The surface covered by the binder in this study was a patch of helices and adjoining loops, with both nonpolar and charged residues, on subunit IIA of a PTS sugar transporter from Bacillaceae. The binder was a nanobody of 121 residues.

Target sequence: MMTALILAGHDQFPEGLKHTGEFISGSEAGVEICPLHSEESTDTYKEKLLSTINQMDEDAPVIVLCDLIGGTPFKAALEIARSTKKQVRIIAGINLPGLLTGIMLKDSLSVDELVKEIIKETQDSVKAF

Starting nanobody: QVQLVETGGGLVQPGGSLRLSCAASGFIFRKYIMGWARQVPGKGLEWVSYILNAGFMLYQDSVKGRFTISRDNAKSTVYLQMNSLKPEDTAVYYCATKKPPKPPKPSKISWGQGTQVTVSS

In silico complex, binder last:
């Protein structure tokens, strides 16, 4: 079963990262977004994220890709993961290389293998010159 | 339709190098993910490397630092430069292509016929 990817983050981060990922990959990436807007309460956001997760195929594993560890999208994802019967994994601190890795490999790897690859490429992509 | 033709396989000693080439036809090359997989004796098919048009590249851990994937869009060709070869790299190497996946359906993968790489003393 192909893993579902959801970008969950502040303001324009999810939309911007999705858009750039589609530009780089040359087609629609099949990535869902769940942005937190400044006017939304924590409870409203959590309901929105839960709705987004529930729109995925019932048996599909889900990876929630978050911008900031400890932020509202991250905390909402943790709460949902504890209360749902769906297989939900959470990655915080995602960047464009990590997203591209997810896009390219989500139909080829188990969710646990995919999480490992996304983390590896996210970390390995950061270099100083 | 989609055709992928691999060349460059052969017998090489440990520590040696080979360059695999894959000529592609039957699709708009620059729009497709290109890659390599290998069938290791006694193991299943495993991915080796993928490359996007923008030059984003992925490598399996066991080949990272030793193998380099590249593509030439003008020639519709993808390459795999294999350095510091080890006996465990012995396999049939397949060129592969797919569109980026779009949920809920995985992309269909098209394969070449494969080229044998044997690393042995």
């Amino acid at each position: 079963m192909m893993t579902a990817l959801i970008l969950a983050g502040h303001d324009q981060f999810p939309e911007g990262l999705k858009h750039t990922g589609e530009f780089i990959s040359g087609s629609e990436a099949g990535v869902e977004i769940c942005p937190l807007h400044s006017e939304e309460s924590t409870d409203t956001y959590k309901e929105k994220l839960l709705s987004t997760i529930n729109q995925m195929d019932e048996d599909a594993p889900v990876i929630v890709l978050c911008d900031l560890i400890g932020g509202t999208p991250f905390k909402a994802a943790l709460e949902i993961a504890r209360s749902t019967k769906k297989q939900v994994r959470i990655i915080a601190g995602i960047n464009l290389p990590g997203l591209l890795t997810g896009i390219m490999l989500k139909d080829s790897l188990s969710v646990d293998e995919l999480v490992k690859e996304i983390i590896k490429e996210t970390q390995d992509s950061v270099k100083a010159f | 339709q989609v055709q992928l033709v691999e060349t460059g396989g052969g017998l090489v000693q440990p520590g040696g190098s080979l360059r695999l080439s894959c000529a592609a036809s039957g699709f708009i090359f620059r729009k497709y993910i290109m890659g390599w997989a290998r069938q290791v004796p006694g193991k299943g098919l495993e991915w080796v490397s993928y490359i996007l048009n923008a030059g984003f590249m992925l490598y399996q851990d066991s080949v990272k630092g030793r193998f380099t994937i590249s593509r030439d869009n003008a020639k519709s060709t993808v390459y795999l430069q294999m350095n510091s070869l080890k006996p465990e790299d012995t396999a049939v190497y397949y060129c592969a292509t797919k569109k980026p996946p779009k949920p809920p359906k995985p992309s269909k993968i098209s394969w070449g016929q494969g080229t044998q790489v044997t690393v042995s003393s």

All structures and effects on binding were computed, and none was measured. Residues are numbered sequentially along each chain, without an antibody numbering scheme. Every mutation was made in the nanobody, on the running best design.

## Glycine in place of Pro104

Pro104 lay in CDR3 and had no assignable contacts, because the starting design could not be placed reliably on the target. Binding was examined with glycine here, and the predicted result was a gain over the start.

Gly104 only grazed target Met2 and Asp57, so the benefit may have come from altered loop geometry. The mutation was carried forward.

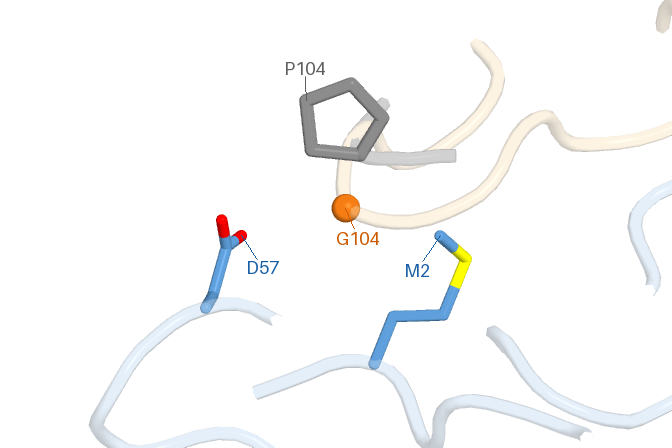
Glycine (orange) in place of Pro104 (gray), with target Met2 and Asp57 in blue. The close-ups each come from a single predicted structure, whose polar contacts are dashed; only those that persist from model to model count as bonds in the text.

## Methionine in place of Ala54

In CDR2, Ala54 rested against target Ile24 and shared a backbone hydrogen bond with it. Introducing methionine gave looser predicted binding.

No dependable pose emerged. The longer side chain may have been hard to accommodate in the loop as it then stood, and alanine was kept.

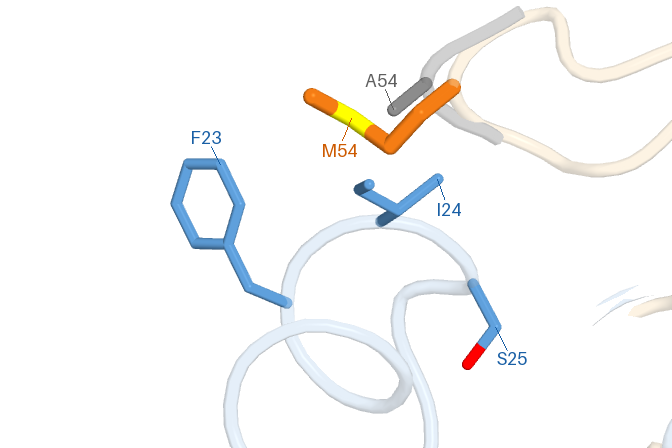
Methionine in place of Ala54, with target Phe23, Ile24 and Ser25.

## Arginine in place of Pro100

Pro100 of CDR3 lay against target Ser27. With arginine here, the computed binding outlook was negative.

Arg100 still met that serine, and the backbone of binder Ser107 gained a hydrogen bond to target Asp107. However, binder Ala54 lost its packing against target Ile24, which suggested that a change in CDR3 could disturb CDR2. Proline stayed.

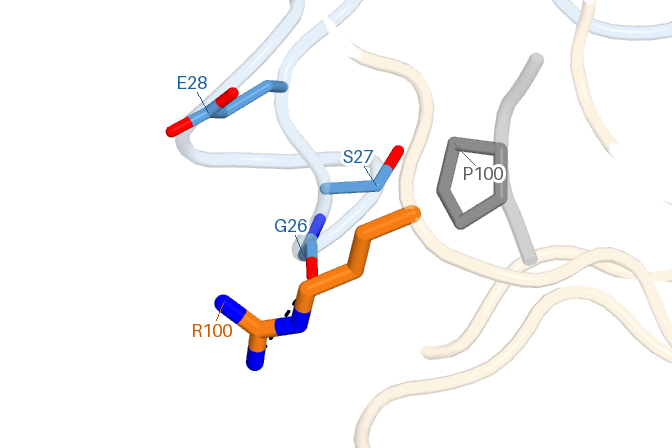
Arginine in place of Pro100, with target Gly26, Ser27 and Glu28.

## Tryptophan in place of Phe56

Phe56 of CDR2 sat on a nonpolar patch formed by target Pro97, Leu100 and Met104. In the tryptophan variant, predicted recognition was poorer than in the running best.

The variant could not be placed with confidence and was dropped. Tryptophan is also aromatic, so its greater bulk was the likely difficulty.

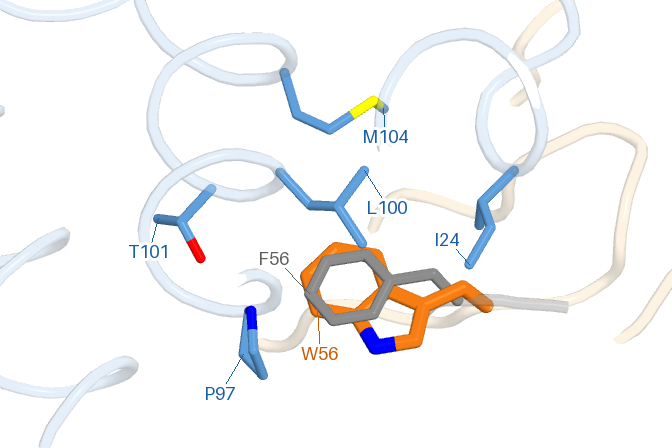
Tryptophan in place of Phe56, with target Ile24, Pro97, Leu100, Thr101 and Met104.

## Leucine in place of Ile51

Ile51 of CDR2 made only glancing contact with target Met104. When binding was modelled with leucine, the result was a loss relative to the running best.

The pose became uncertain, which so slight a contact did not explain. Isoleucine, which was retained, may have supported CDR2 from within the nanobody.

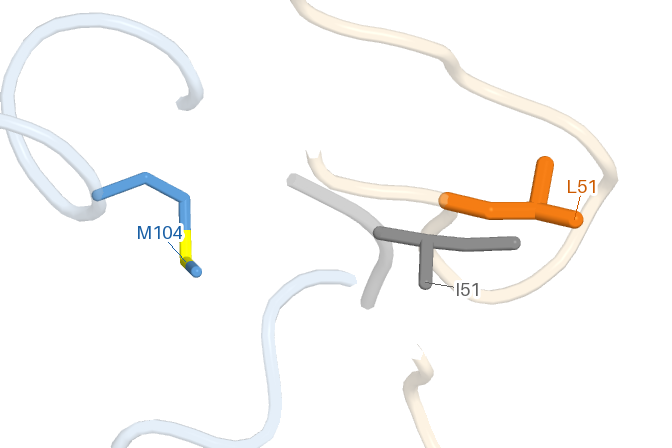
Leucine in place of Ile51, with target Met104.

## Aspartate in place of Phe56

Aspartate replaced the ring that covered target Pro97, Leu100 and Met104. Predicted binding became far looser, and the mutation was discarded.

No reliable pose was found. A short, charged side chain would probably give up nonpolar packing and be costly to bury there.

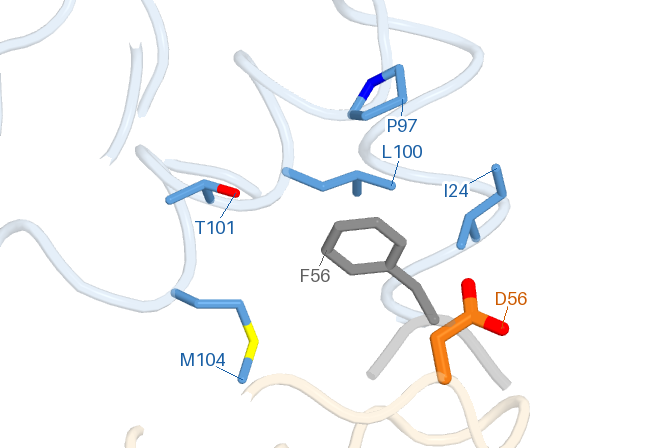
Aspartate in place of Phe56, with target Ile24, Pro97, Leu100, Thr101 and Met104.

## Valine in place of Ile51

Valine shortened the side chain that brushed target Met104. The predicted outlook for binding was negative.

This variant also lacked a trustworthy pose. Leucine had preserved size and valine preserved branching near the backbone, so the position appeared to need both. Isoleucine remained.

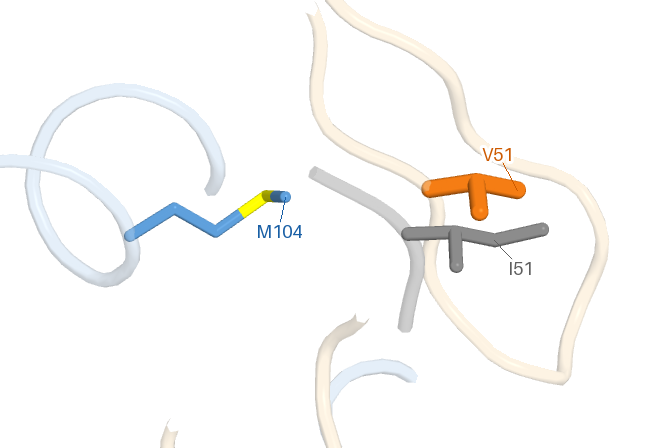
Valine in place of Ile51, with target Met104.

## Glutamate in place of Asn53

Asn53 of CDR2 lightly touched target Ile24 and Ser25. With glutamate, modelled recognition was far poorer than in the running best.

Its contacts could not be established, and it was set aside. Added length or negative charge may have been unwelcome near the end of the target helix.

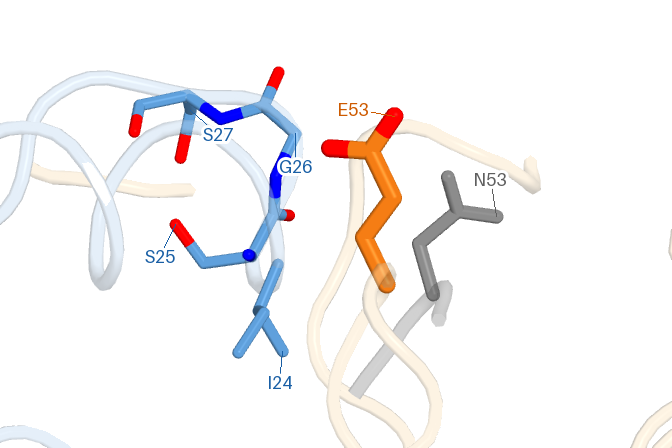
Glutamate in place of Asn53, laid onto the earlier design's pose, with target Ile24, Ser25, Gly26 and Ser27.

## Alanine in place of Pro101, proline in place of Gly104

In CDR3, Pro101 lay against target Met2 and Lys106, while Gly104 grazed target Met2 and Asp57. Binding computed for the double variant was roughly at parity with the running best, which was retained.

Neither new residue held a steady contact. The return of Pro104 without evident cost suggested that the value of glycine depended on the surrounding loop.

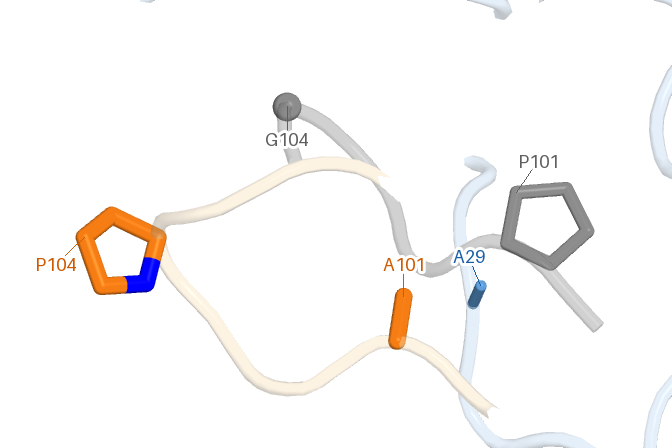
Alanine in place of Pro101 and proline in place of Gly104, with target Ala29 and the old binder laid onto the new pose.

## Alanine in place of Leu52

Leu52 of CDR2 rested on target Ser25 and Met104. Introducing alanine gave tighter predicted binding, and this variant became the running best.

Ala52 now met target Ile24, while binder Ile33 gained contact with target Ser25. The smaller side chain plausibly let the nanobody settle more closely against this helix.

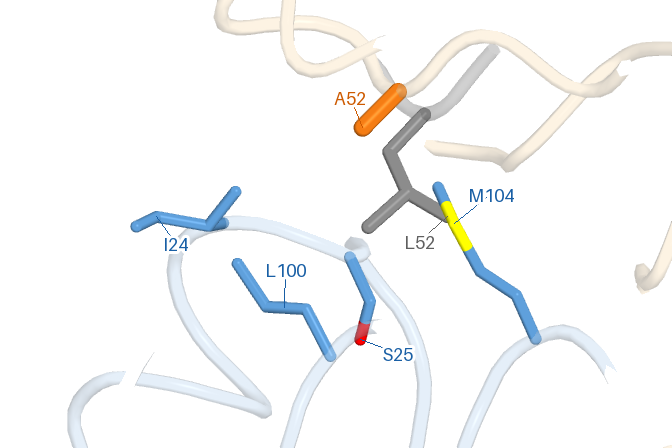
Alanine in place of Leu52, with target Ile24, Ser25, Leu100 and Met104.

## Arginine in place of Tyr32, glycine in place of Lys98

Tyr32 of CDR1 skimmed target Ser25. Lys98 of CDR3 hydrogen-bonded to the backbone of target Met104 and formed a salt bridge with target Asp107. For the paired mutations, the computed outlook was negative.

Arg32 only brushed target Ser25 and Gly26, and Gly98 had no stable partner. Binder Ala52 and Pro106 gained packing against target Met104 and Met2, respectively. Losing the lysine's polar bonds was a plausible cause, although the mutations were not separated. Neither was kept.

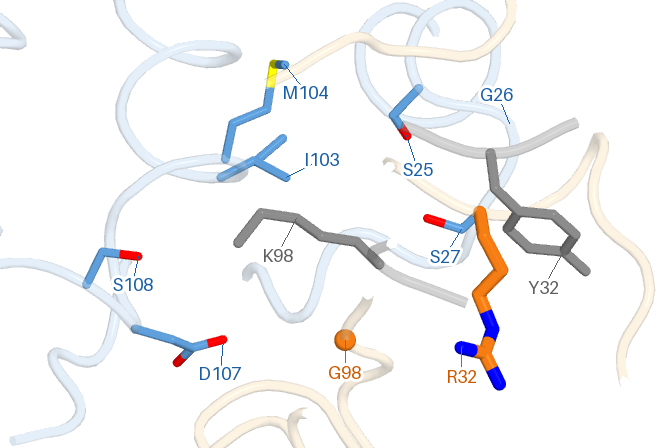
Arginine in place of Tyr32 and glycine in place of Lys98, with target residues including Ser25, Gly26, Met104 and Asp107.

## Arginine in place of Phe56, threonine in place of Ile109

Phe56 occupied its nonpolar patch, and Ile109 of CDR3 leaned on target Asp107. With both mutations, predicted recognition was poorer than in the running best.

Arg56 retained target Pro97 and formed a salt bridge with target Glu121, but lost target Leu100 and Met104. Thr109 hydrogen-bonded to target Asp107, as did binder Ser107 to the backbone of target Glu28. The polar gains may not have repaid the lost packing, though neither mutation was tested alone. Both were dropped.

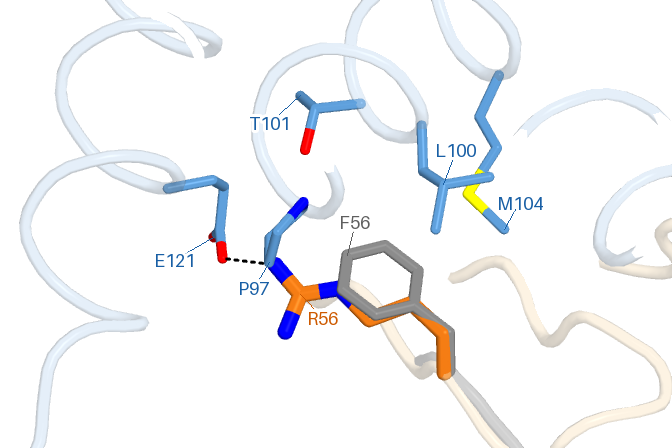
Arginine in place of Phe56, with target Pro97, Leu100, Thr101, Met104 and Glu121.

## Alanine in place of Asn53, glycine in place of Pro101

By this stage, Asn53 only grazed target Ile24, and Pro101 had no persistent contact. Binding was examined for the pair, and the prediction was a large gain. Both mutations were carried forward.

Ala53 and Gly101 formed backbone-to-backbone hydrogen bonds with target Ile24 and Gly30, respectively. Binder Ala52 reached target Met104, binder Lys99 met target Ser27, and binder Ile33 left target Ser25. Binder Lys98 exchanged its salt bridge for a hydrogen bond to target Ser108. Smaller residues probably let both loops bring their backbones closer, but neither mutation could be credited alone.

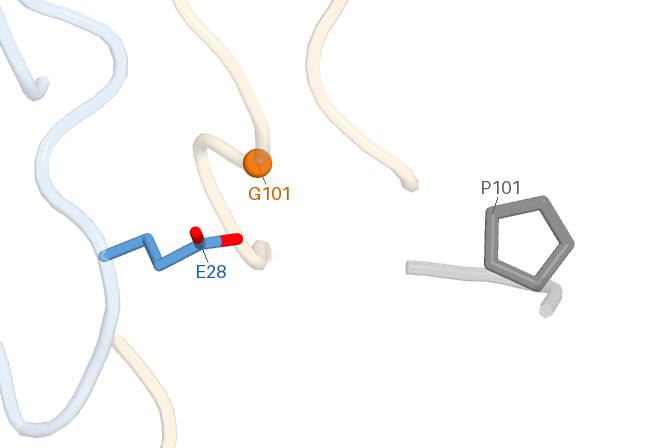
Glycine in place of Pro101, with target Glu28 and the old binder laid onto the new pose.

## Asparagine in place of Phe56

Phe56 still covered target Pro97, Leu100 and Met104. Introducing asparagine gave far looser modelled binding.

Asn56 lay against target Ile24 instead. Since asparagine is neutral, lost nonpolar coverage seemed damaging even without a charge. Phenylalanine stayed.

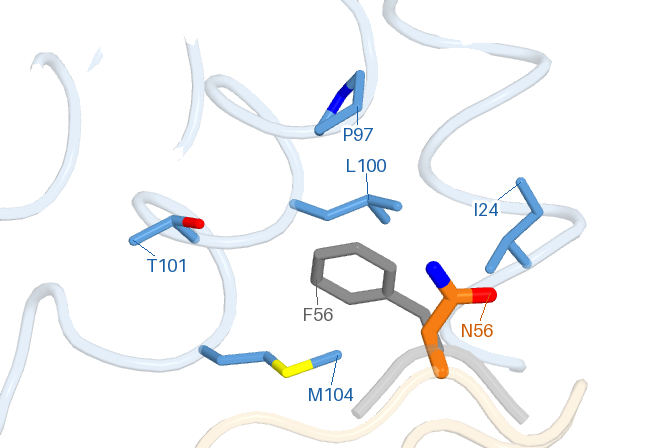
Asparagine in place of Phe56, with target Ile24, Pro97, Leu100, Thr101 and Met104.

## Methionine in place of Ala54, beside Ala53

Ala54 still packed against target Ile24 and bonded to its backbone. With methionine in this background, the predicted outlook was about neutral.

Met54 preserved both interactions and also reached target Phe23, without evident benefit, so alanine remained. The intervening mutations may have made room for a side chain that was previously disfavored.

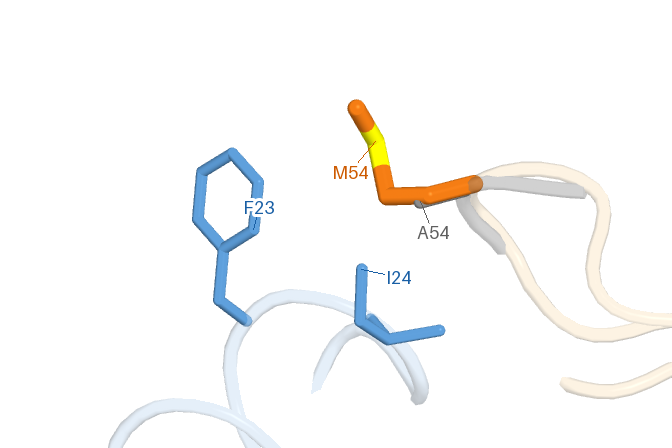
Methionine in place of Ala54, with target Phe23 and Ile24.

## Phenylalanine in place of Tyr59

Tyr59 of CDR2 made marginal contact with target Glu117. In the phenylalanine variant, predicted recognition about equalled that of the running best.

Phe59 held no steady contact, implying that the hydroxyl had contributed little. Tyrosine was kept.

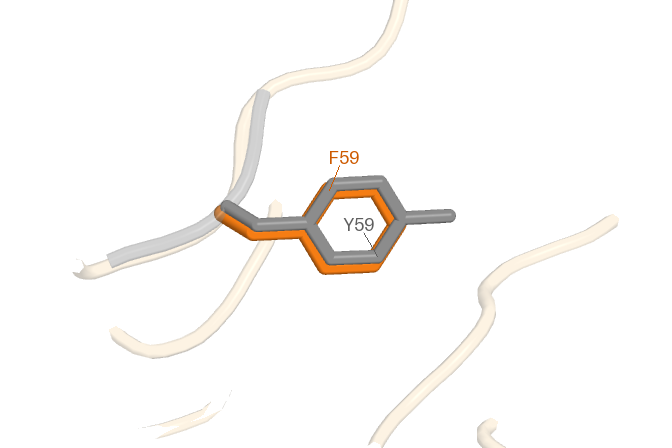
Phenylalanine in place of Tyr59, with no target residue near enough to draw.

## The resulting interface

The best design overall carried alanine in place of Leu52 and Asn53, and glycine in place of Pro101 and Pro104. It was predicted to bind far better than the start, through a confidently modelled interface.

Final nanobody: QVQLVETGGGLVQPGGSLRLSCAASGFIFRKYIMGWARQVPGKGLEWVSYIAAAGFMLYQDSVKGRFTISRDNAKSTVYLQMNSLKPEDTAVYYCATKKPGKPGKPSKISWGQGTQVTVSS

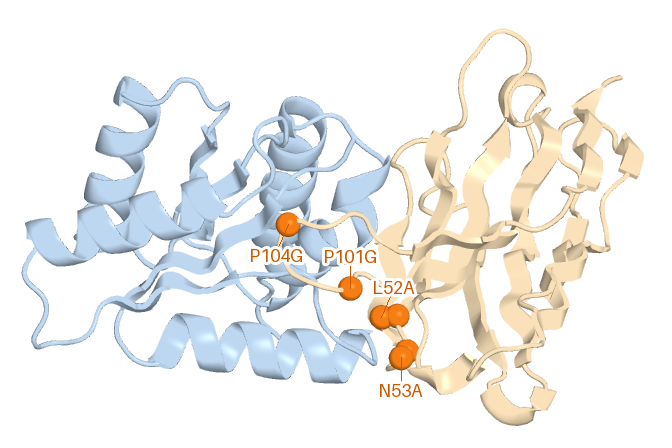
The final complex, with the target pale blue, the binder pale orange and side chains that differ from the start as orange spheres.

Several untested positions supported the modelled interface. Binder Trp47, Tyr50 and Leu58 gathered around target Leu105, while binder Asp61, Lys64 and Lys105 formed salt bridges with target Lys120, Glu121 and Asp57, respectively.

Among the tested binder positions, the predictions favored phenylalanine at 56 to cover target Pro97, Leu100 and Met104, and small residues at 52 and 53 beside target Ile24, with alanine sufficient at 54. In CDR3 they favored proline at 100 and, in the combinations tried, lysine at 98 for polar bonds and glycine at 101 and 104. They argued against a larger, polar or charged residue at 56, glutamate at 53, and even conservative replacement of Ile51.